Design review of a minibinder against a TY-Chap central domain-containing protein

The target was a TY-Chap central domain-containing protein from Mycobacteriaceae.

Target sequence: MQQVAGVLGLGGNSDSPKTNDDLDAWLKATLEEAFGITDIQRDEDGDIPIRYGSAVVFIRRSDPESPFLEIFAPLLEGFTITPDVYEAVNALNRQVPMAKATVDADNKEIILSADVLIAHTLSPDNLMFAVELVADTADHFDTMLQKRFGGRTMLDDDDDSFDV

Starting binder sequence: RSRLEEYEEILFDKVVESPGGLQLVLAANKFKNDPEAKQRFLDSLDDPESRRVFELLVDYKRERDRARRR

Folding the sequences together gives this model.
């Protein structure tokens, strides 16, 4: 069959990207279609930032040789490290599939992240499930962690410029 | 103390302690403004506590949307 793909490097259909340029275009098109947005732009770090409620979800591919796409959302920063923080993060992690929240004690950050395998198996539905899972989880837990432990969320970092 | 603060004090624990609690969060976000889908999801829950947590989550998400001006 045809012609769905001009130049194939993968299995027999062209729904999966096969170069870094193809991945970038595919990723933007998939996100634009799913979220109803246009003209997605990368930020100064090269990440695609998507505001979702109180959270911002970043989509990153830091190494073009990596088989993973990184999807992450900062949950909290600037809090005091205590054992109760680790207990709460562990409780969150027991509920969340595919993603993990980690405490960076040196930088006083909690970040929720998922790695998604992109080779040969990444469909639009699988990408969007991972993005929405990270986004919904972060949007729910970031302000609740802030209420419990103080600190700042991504909502606090952009006072008047966001409609969240 | 505001209504939102009351929700925020209890909903961390209620979600992490509920079986399938994250699915309740996802559904609340998805259906909070769709009364028919909300009711269908609510009717699909067998556990009374899960139903109660889901309704709290929907209320919280709607109150939060109202508080965060557009």
């Amino acid at each position: 069959m045809q012609q769905v793909a001009g130049v194939l490097g993968l299995g027999g259909n062209s729904d999966s990207p096969k170069t870094n340029d193809d991945l970038d275009a595919w990723l933007k098109a998939t996100l634009e279609e799913a979220f109803g947005i246009t003209d997605i732009q990368r930020d100064e770090d090269g990440d695609i930032p998507i505001r979702y409620g109180s959270a911002v979800v970043f989509i990153r591919r830091s190494d073009p040789e990596s088989p993973f796409l990184e999807i992450f959302a900062p949950l909290l920063e600037g809090f005091t490290i205590t054992p109760d923080v680790y207990e709460a993060v562990n409780a969150l992690n027991r509920q969340v599939p595919m993603a993990k929240a980690t405490v960076d004690a040196d930088n006083k950050e909690i970040i929720l992240s998922a790695d998604v395998l992109i080779a040969h198996t990444l469909s639009p539905d699988n990408l969007m499930f991972a993005v929405e899972l990270v986004a919904d989880t972060a949007d729910h837990f970031d302000t609740m962690l802030q209420k419990r432990f103080g600190g700042r969320t991504m909502l606090d970092d952009d006072d008047d410029s966001f409609d969240v | 103390r505001s209504r939102l603060e009351e929700y925020e004090e209890i909903l961390f624990d209620k979600v992490v302690e509920s079986p399938g609690g994250l699915q309740l969060v996802l559904a609340a976000n998805k259906f909070k403004n769709d009364p028919e889908a909300k009711q269908r999801f609510l009717d699909s829950l067998d556990d009374p506590e899960s139903r109660r947590v889901f309704e709290l989550l929907v209320d919280y998400k709607r109150e939060r949307d109202r508080a965060r001006r557009r």

Nothing here was measured in an experiment; all structures and outcomes are computational predictions.

The first trial changed the starting binder from F to L at position 12 and from L to V at position 26, and the result ranked far worse. Binder F12 had nestled among target A88, F141, M144, L145 and R148, while binder L26 had rested against target D136. The variant could not be placed reliably on the target, and the effects of the two edits could not be separated.

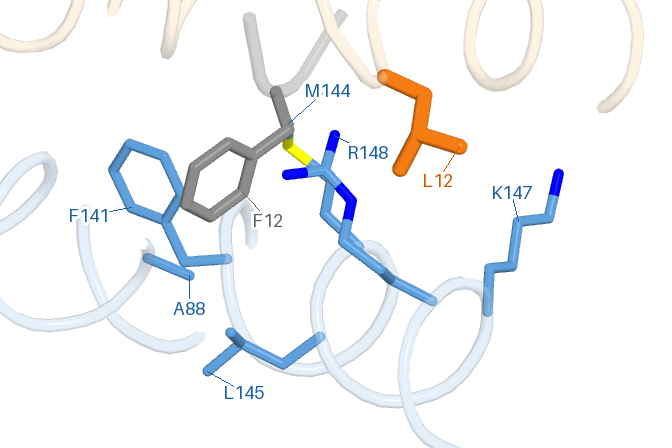
F to L at position 12, with the old side chain gray, the new one orange, and target residues including F141, M144 and L145 blue. Throughout, dashed lines are the polar contacts of just the one model drawn; some don't hold up in repeat predictions, and the text doesn't count them.

Trial 2 changed L to M at position 26 and ranked better. Methionine kept the contact with target D136 and also reached target L133, so its longer, flexible side chain probably suited this partly hydrophobic surface. Other contacts shifted too, including the loss of backbone hydrogen bonds from binder V16 and G21 to target Q95. This design became the incumbent, the base for further edits.

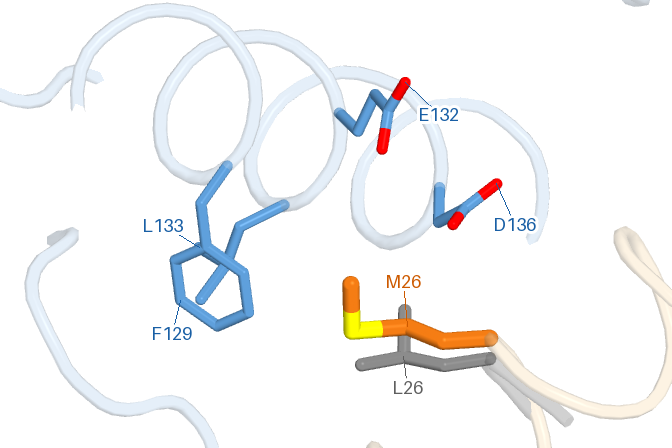
L to M at position 26, beside target F129, E132, L133 and D136.

In trial 3, F to L at position 12 was made alone, and the modelled interaction got much weaker. Leucine touched target M144 and K147 but gave up A88, F141, L145 and R148. Hydrophobicity alone was apparently not enough at a site that the larger aromatic ring had filled.

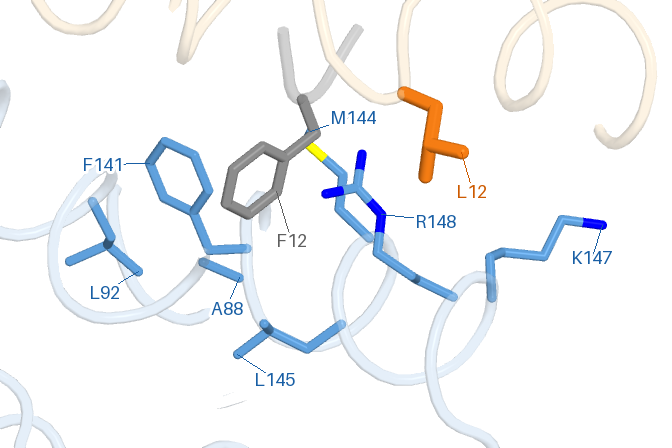
F to L at position 12, among target A88, F141, M144, L145, K147 and R148.

Trial 4 combined L to Q at position 57 with R to H at position 68 and ranked far worse. Binder Q57 formed a hydrogen bond to target H140, which leucine had only grazed. Binder H68, however, held no lasting contact, whereas arginine had lain against target S54 and hydrogen-bonded to T143. Losing arginine's reach may have contributed, though neither edit was isolated.

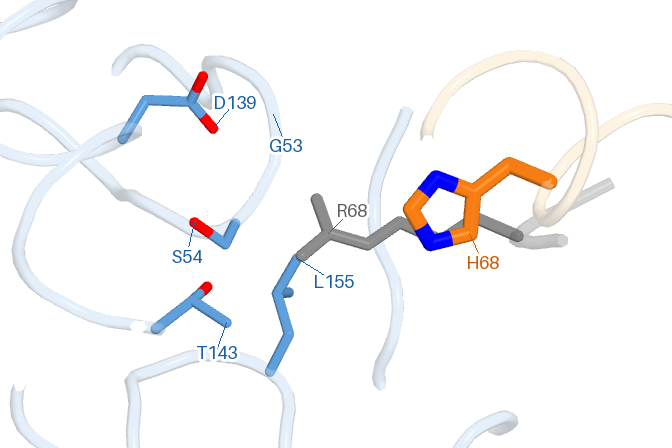
R to H at position 68, near target S54, D139, T143 and L155.

Trial 5, F to N at position 12 with R to Q at position 68, was predicted to be strongly deleterious. No dependable bound arrangement emerged. A small polar amide was a plausible misfit for the hydrophobic site around target F141, although the edit at position 68 may have added to the loss.

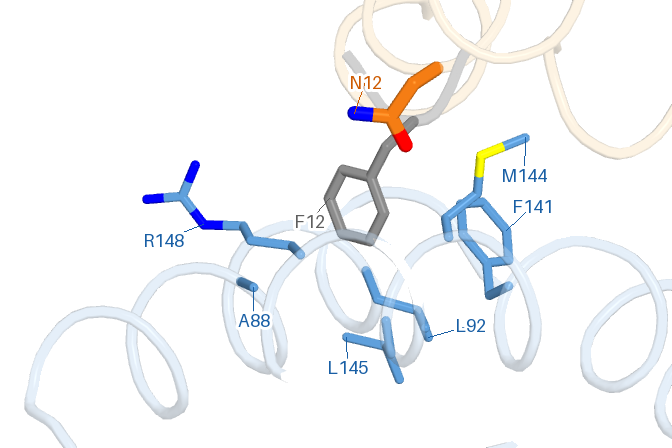
F to N at position 12, with target A88, L92, F141, M144, L145 and R148.

With L to E at position 57, trial 6 ranked worse. Glutamate gained a hydrogen bond to target H140, but binder L11 lost its backbone hydrogen bond to that histidine and binder V15 no longer leaned on it. The L11 bond had also vanished in the glutamine variant, suggesting that a polar residue here disturbed the fit around H140.

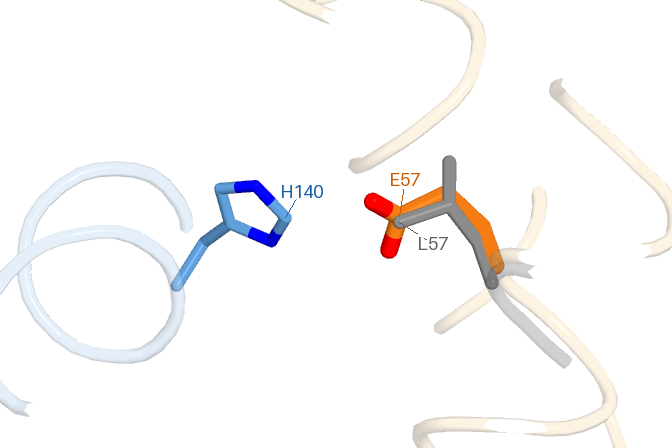
L to E at position 57, next to target H140.

Trial 7 changed V to L at position 25, and the modelled interaction got weaker. Both side chains sat against target H140, so the added bulk found no new partner, and binder L22 lost contact with target T137. Leucine may have nudged the binder's second helix out of position.

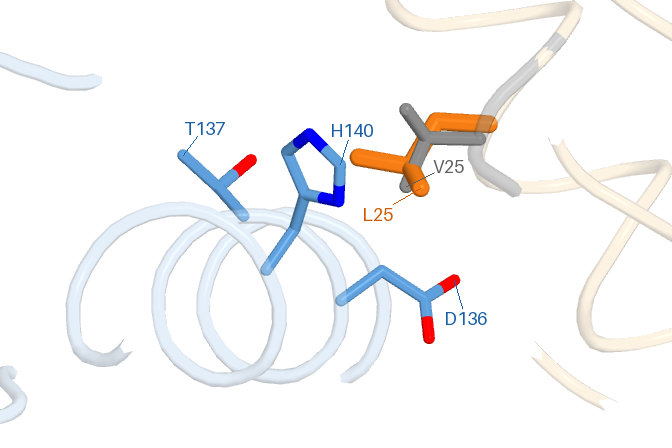
V to L at position 25, facing target D136, T137 and H140.

Trial 8 brought together L to I at position 22, M to L at position 26 and K to R at position 38, and it ranked worse. Binder I22 kept target V96 and P97 while trading L133 and T137 for Q95 and F141. Binder L26 still met target L133 and D136, and position 38 had no stable contact before or after. The contacts did not explain the result, but trial 2 pointed to the loss of methionine as a likely contributor.

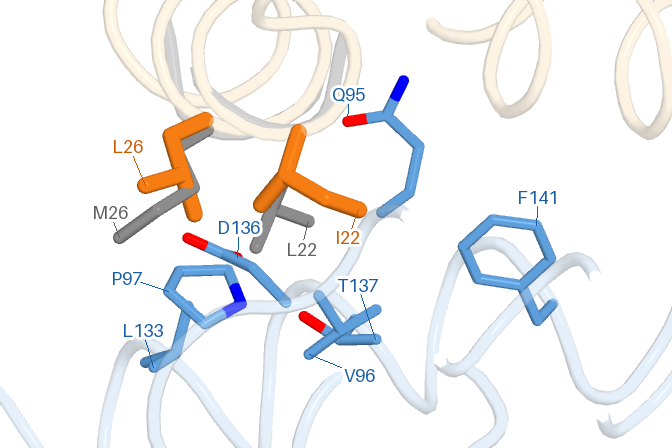
L to I at position 22 and M to L at position 26, with target Q95, V96, P97, L133, D136 and F141.

In trial 9, E to Q at position 9, L to P at position 22 and M to L at position 26 together ranked far worse. Binder E9 had only brushed target K147, whereas binder L22 had covered target V96, P97, L133 and T137. Proline might have distorted the second helix, but the new complex was too uncertain to interpret.

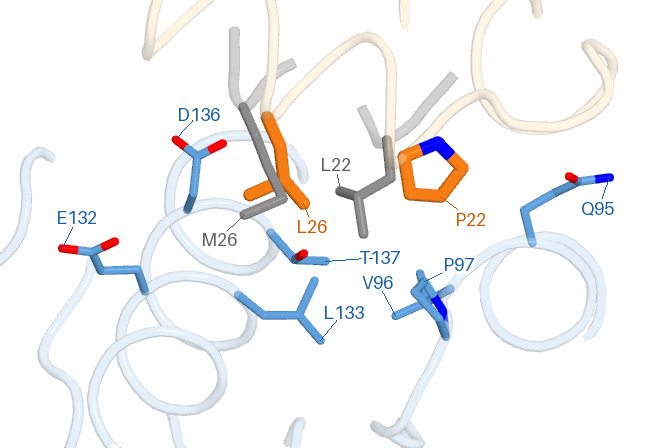
L to P at position 22 and M to L at position 26, near target V96, P97, L133, D136 and T137.

Trial 10 changed E to Q at position 9, F to V at position 12 and V to M at position 16, a set predicted to be strongly deleterious. The binder had no reliable placement. Its V16 had contacted target A91 and F141, and disturbing that fit may have mattered, but trial 3 suggested that removing binder F12 could have been sufficient.

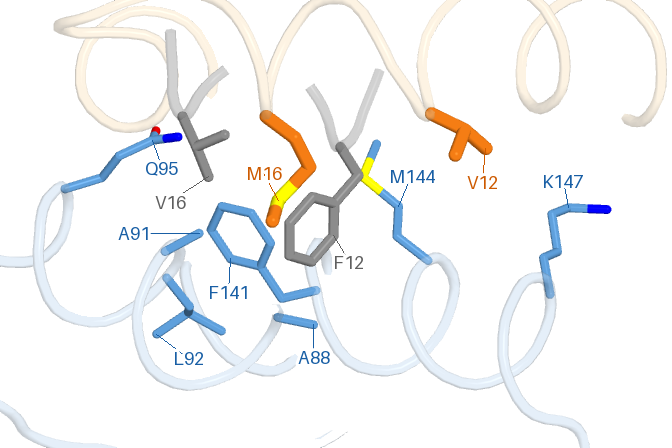
F to V at position 12 and V to M at position 16, among target A88, A91, F141 and M144.

After V to S at position 15 and V to M at position 16 in trial 11, the modelled interaction got much weaker. Serine retained contact with target H140 and F141 and added a hydrogen bond to H140. Methionine met target L92 in place of A91, kept F141 and made a backbone hydrogen bond to Q95. Meanwhile, binder F12 lost target A88, and binder L11 lost target H140 and M144. The paired valines probably let the first helix seat more snugly.

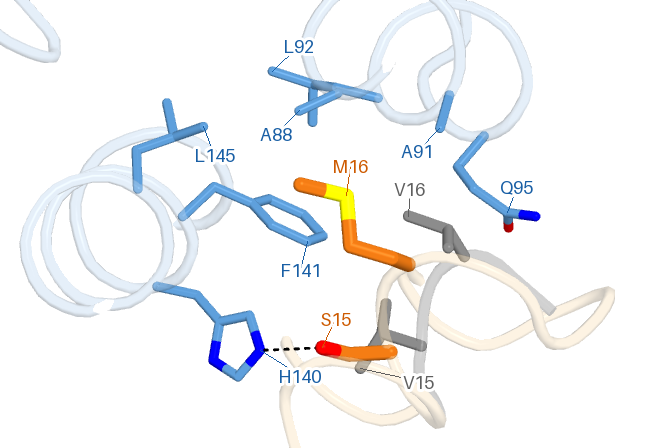
V to S at position 15 and V to M at position 16, with target A91, L92, Q95, H140 and F141.

Trial 12 paired S to T at position 18 with L to I at position 22 and ranked better. Threonine preserved the loop's backbone hydrogen bond to target Q95. Isoleucine again shifted toward target Q95 and F141, and binder V25 gained contact with target D136. The branched side chain may have fitted this patch better, but it had also appeared in the worse-ranked trial 8, and neither edit was tested alone. Both entered the incumbent.

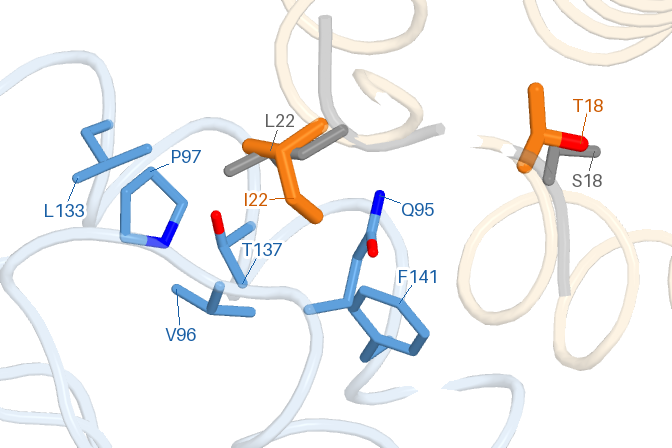
S to T at position 18 and L to I at position 22, beside target Q95, V96, P97 and F141.

Trial 13, E to D at position 5 with R to E at position 66, was predicted to be neutral. Aspartate formed a salt bridge with target K147, which glutamate had scarcely reached, while position 66 had no persistent contact in either form. The new charge pair brought no evident net gain, and neither edit was kept.

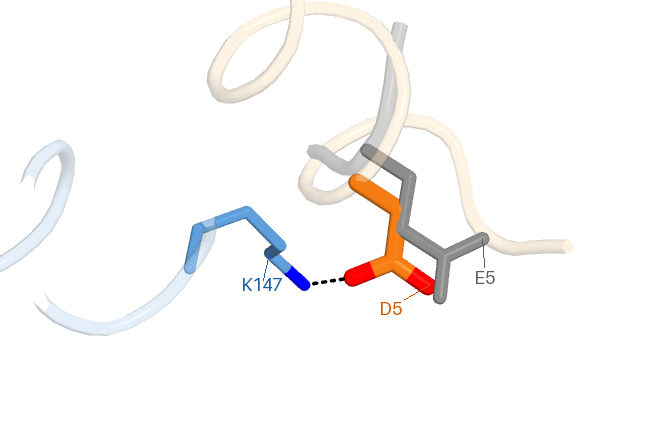
E to D at position 5, next to target K147.

Trial 14 changed L to N at position 11, F to I at position 12 and D to Y at position 13, and it ranked far worse. Binder N11 lost the backbone hydrogen bond to target H140, binder I12 retained only target M144, and binder Y13 gave up the salt bridge to target R148. Any of these could have contributed, and the shrunken footprint at position 12 echoed trial 3.

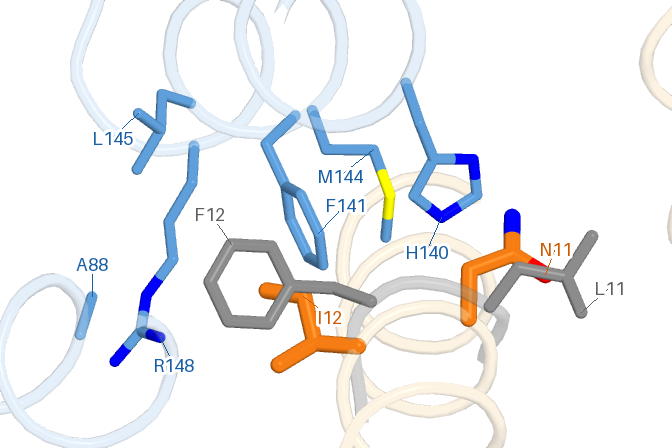
L to N at position 11 and F to I at position 12, among target H140, F141, M144 and R148.

In trial 15, E to D at position 5, E to D at position 9 and K to Y at position 61 made the modelled interaction stronger. Both aspartates, about a helical turn apart, formed salt bridges with target K147. Tyrosine exchanged lysine's salt bridge to target D139 for a hydrogen bond to target H140, and binder R68 took up a bridge to D139. Given trial 13, the gain more likely involved position 9 or 61. All three edits were carried into the incumbent.

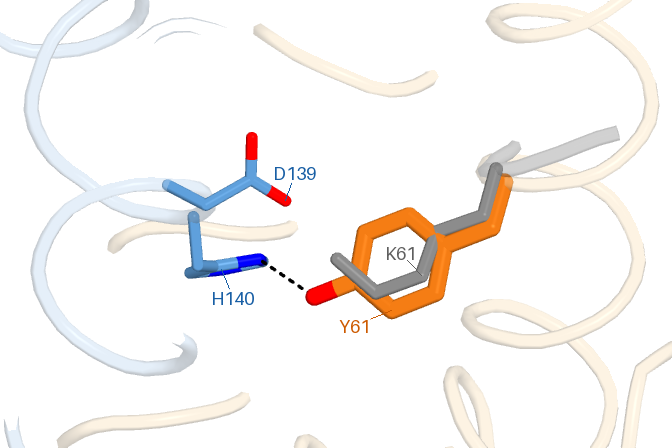
K to Y at position 61, near target D139 and H140.

Trial 16 changed M to G at position 26 and was predicted to be deleterious. In the incumbent, methionine spread across target F129, E132, L133 and D136, whereas glycine only skimmed D136. The lost packing was the likely cause, perhaps compounded by glycine's low helix propensity.

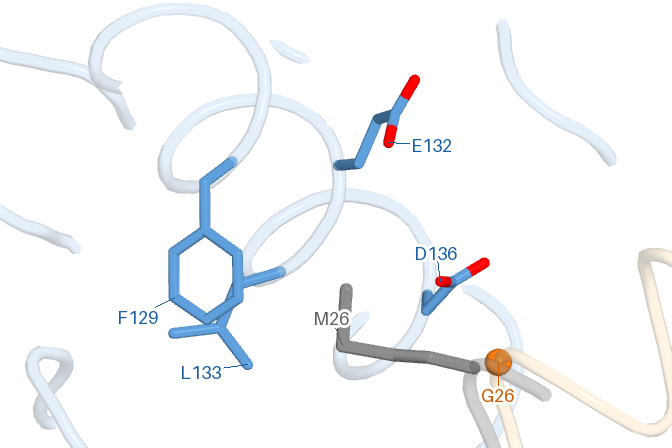
M to G at position 26, facing target F129, E132, L133 and D136.

Trial 17 changed D to E at position 9, M to L at position 26 and Y to K at position 61, and it ranked far worse. Binder E9 lost the salt bridge to target K147, and binder L26 fell short of target F129 and E132. Binder K61 returned from target H140 to D139, while binder R68 lost its own bridge there. The drop agreed with trials 2 and 15 but could not be divided among the edits.

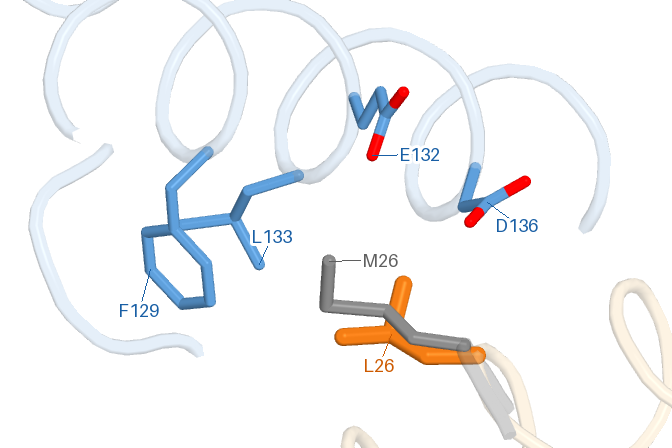
M to L at position 26, with target F129, E132, L133 and D136.

The best design was therefore that of trial 15, which ranked far better than the start and had a confidently predicted interface. It differed from the starting binder by D5, D9, T18, I22, M26 and Y61.

Final binder sequence: RSRLDEYEDILFDKVVETPGGIQLVMAANKFKNDPEAKQRFLDSLDDPESRRVFELLVDYYRERDRARRR

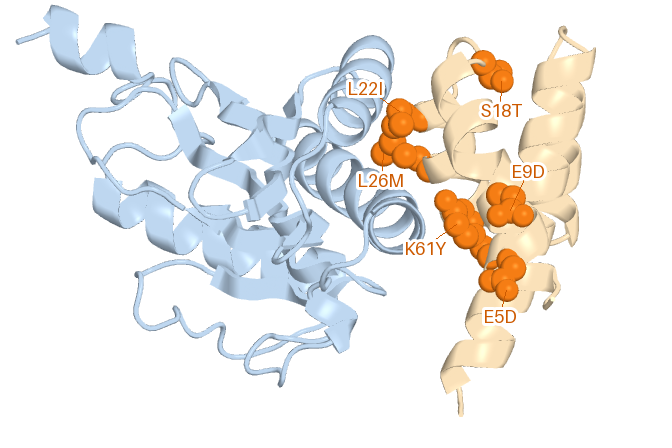
The final complex, with the target pale blue, the binder pale orange and the side chains changed from the start as orange spheres.

The predictions favored a binder anchored by phenylalanine at position 12, set among target A88, F141, M144, L145 and R148. Nearby, they favored compact valines at binder positions 15, 16 and 25, and a long, flexible methionine at 26 to cover the surface around target L133. Binder T18 and I22 were favored as a pair along target Q95 to P97. Binder D5, D9 and Y61 were favored as a group, with the acids facing target K147 and the tyrosine bonding to target H140. The best model also retained salt bridges from binder D13 to target R148 and from binder R64 and R68 to target D139.

The predictions argued against smaller, nonaromatic residues at binder position 12, leucine at 25, leucine or glycine at 26, and polar replacements for L57. Proline at 22, the edits at 15 and 16, and replacements for R68 were disfavored too, though tested only in combinations. An added hydrogen bond to target H140 was no assurance of stronger predicted binding when neighboring contacts were lost.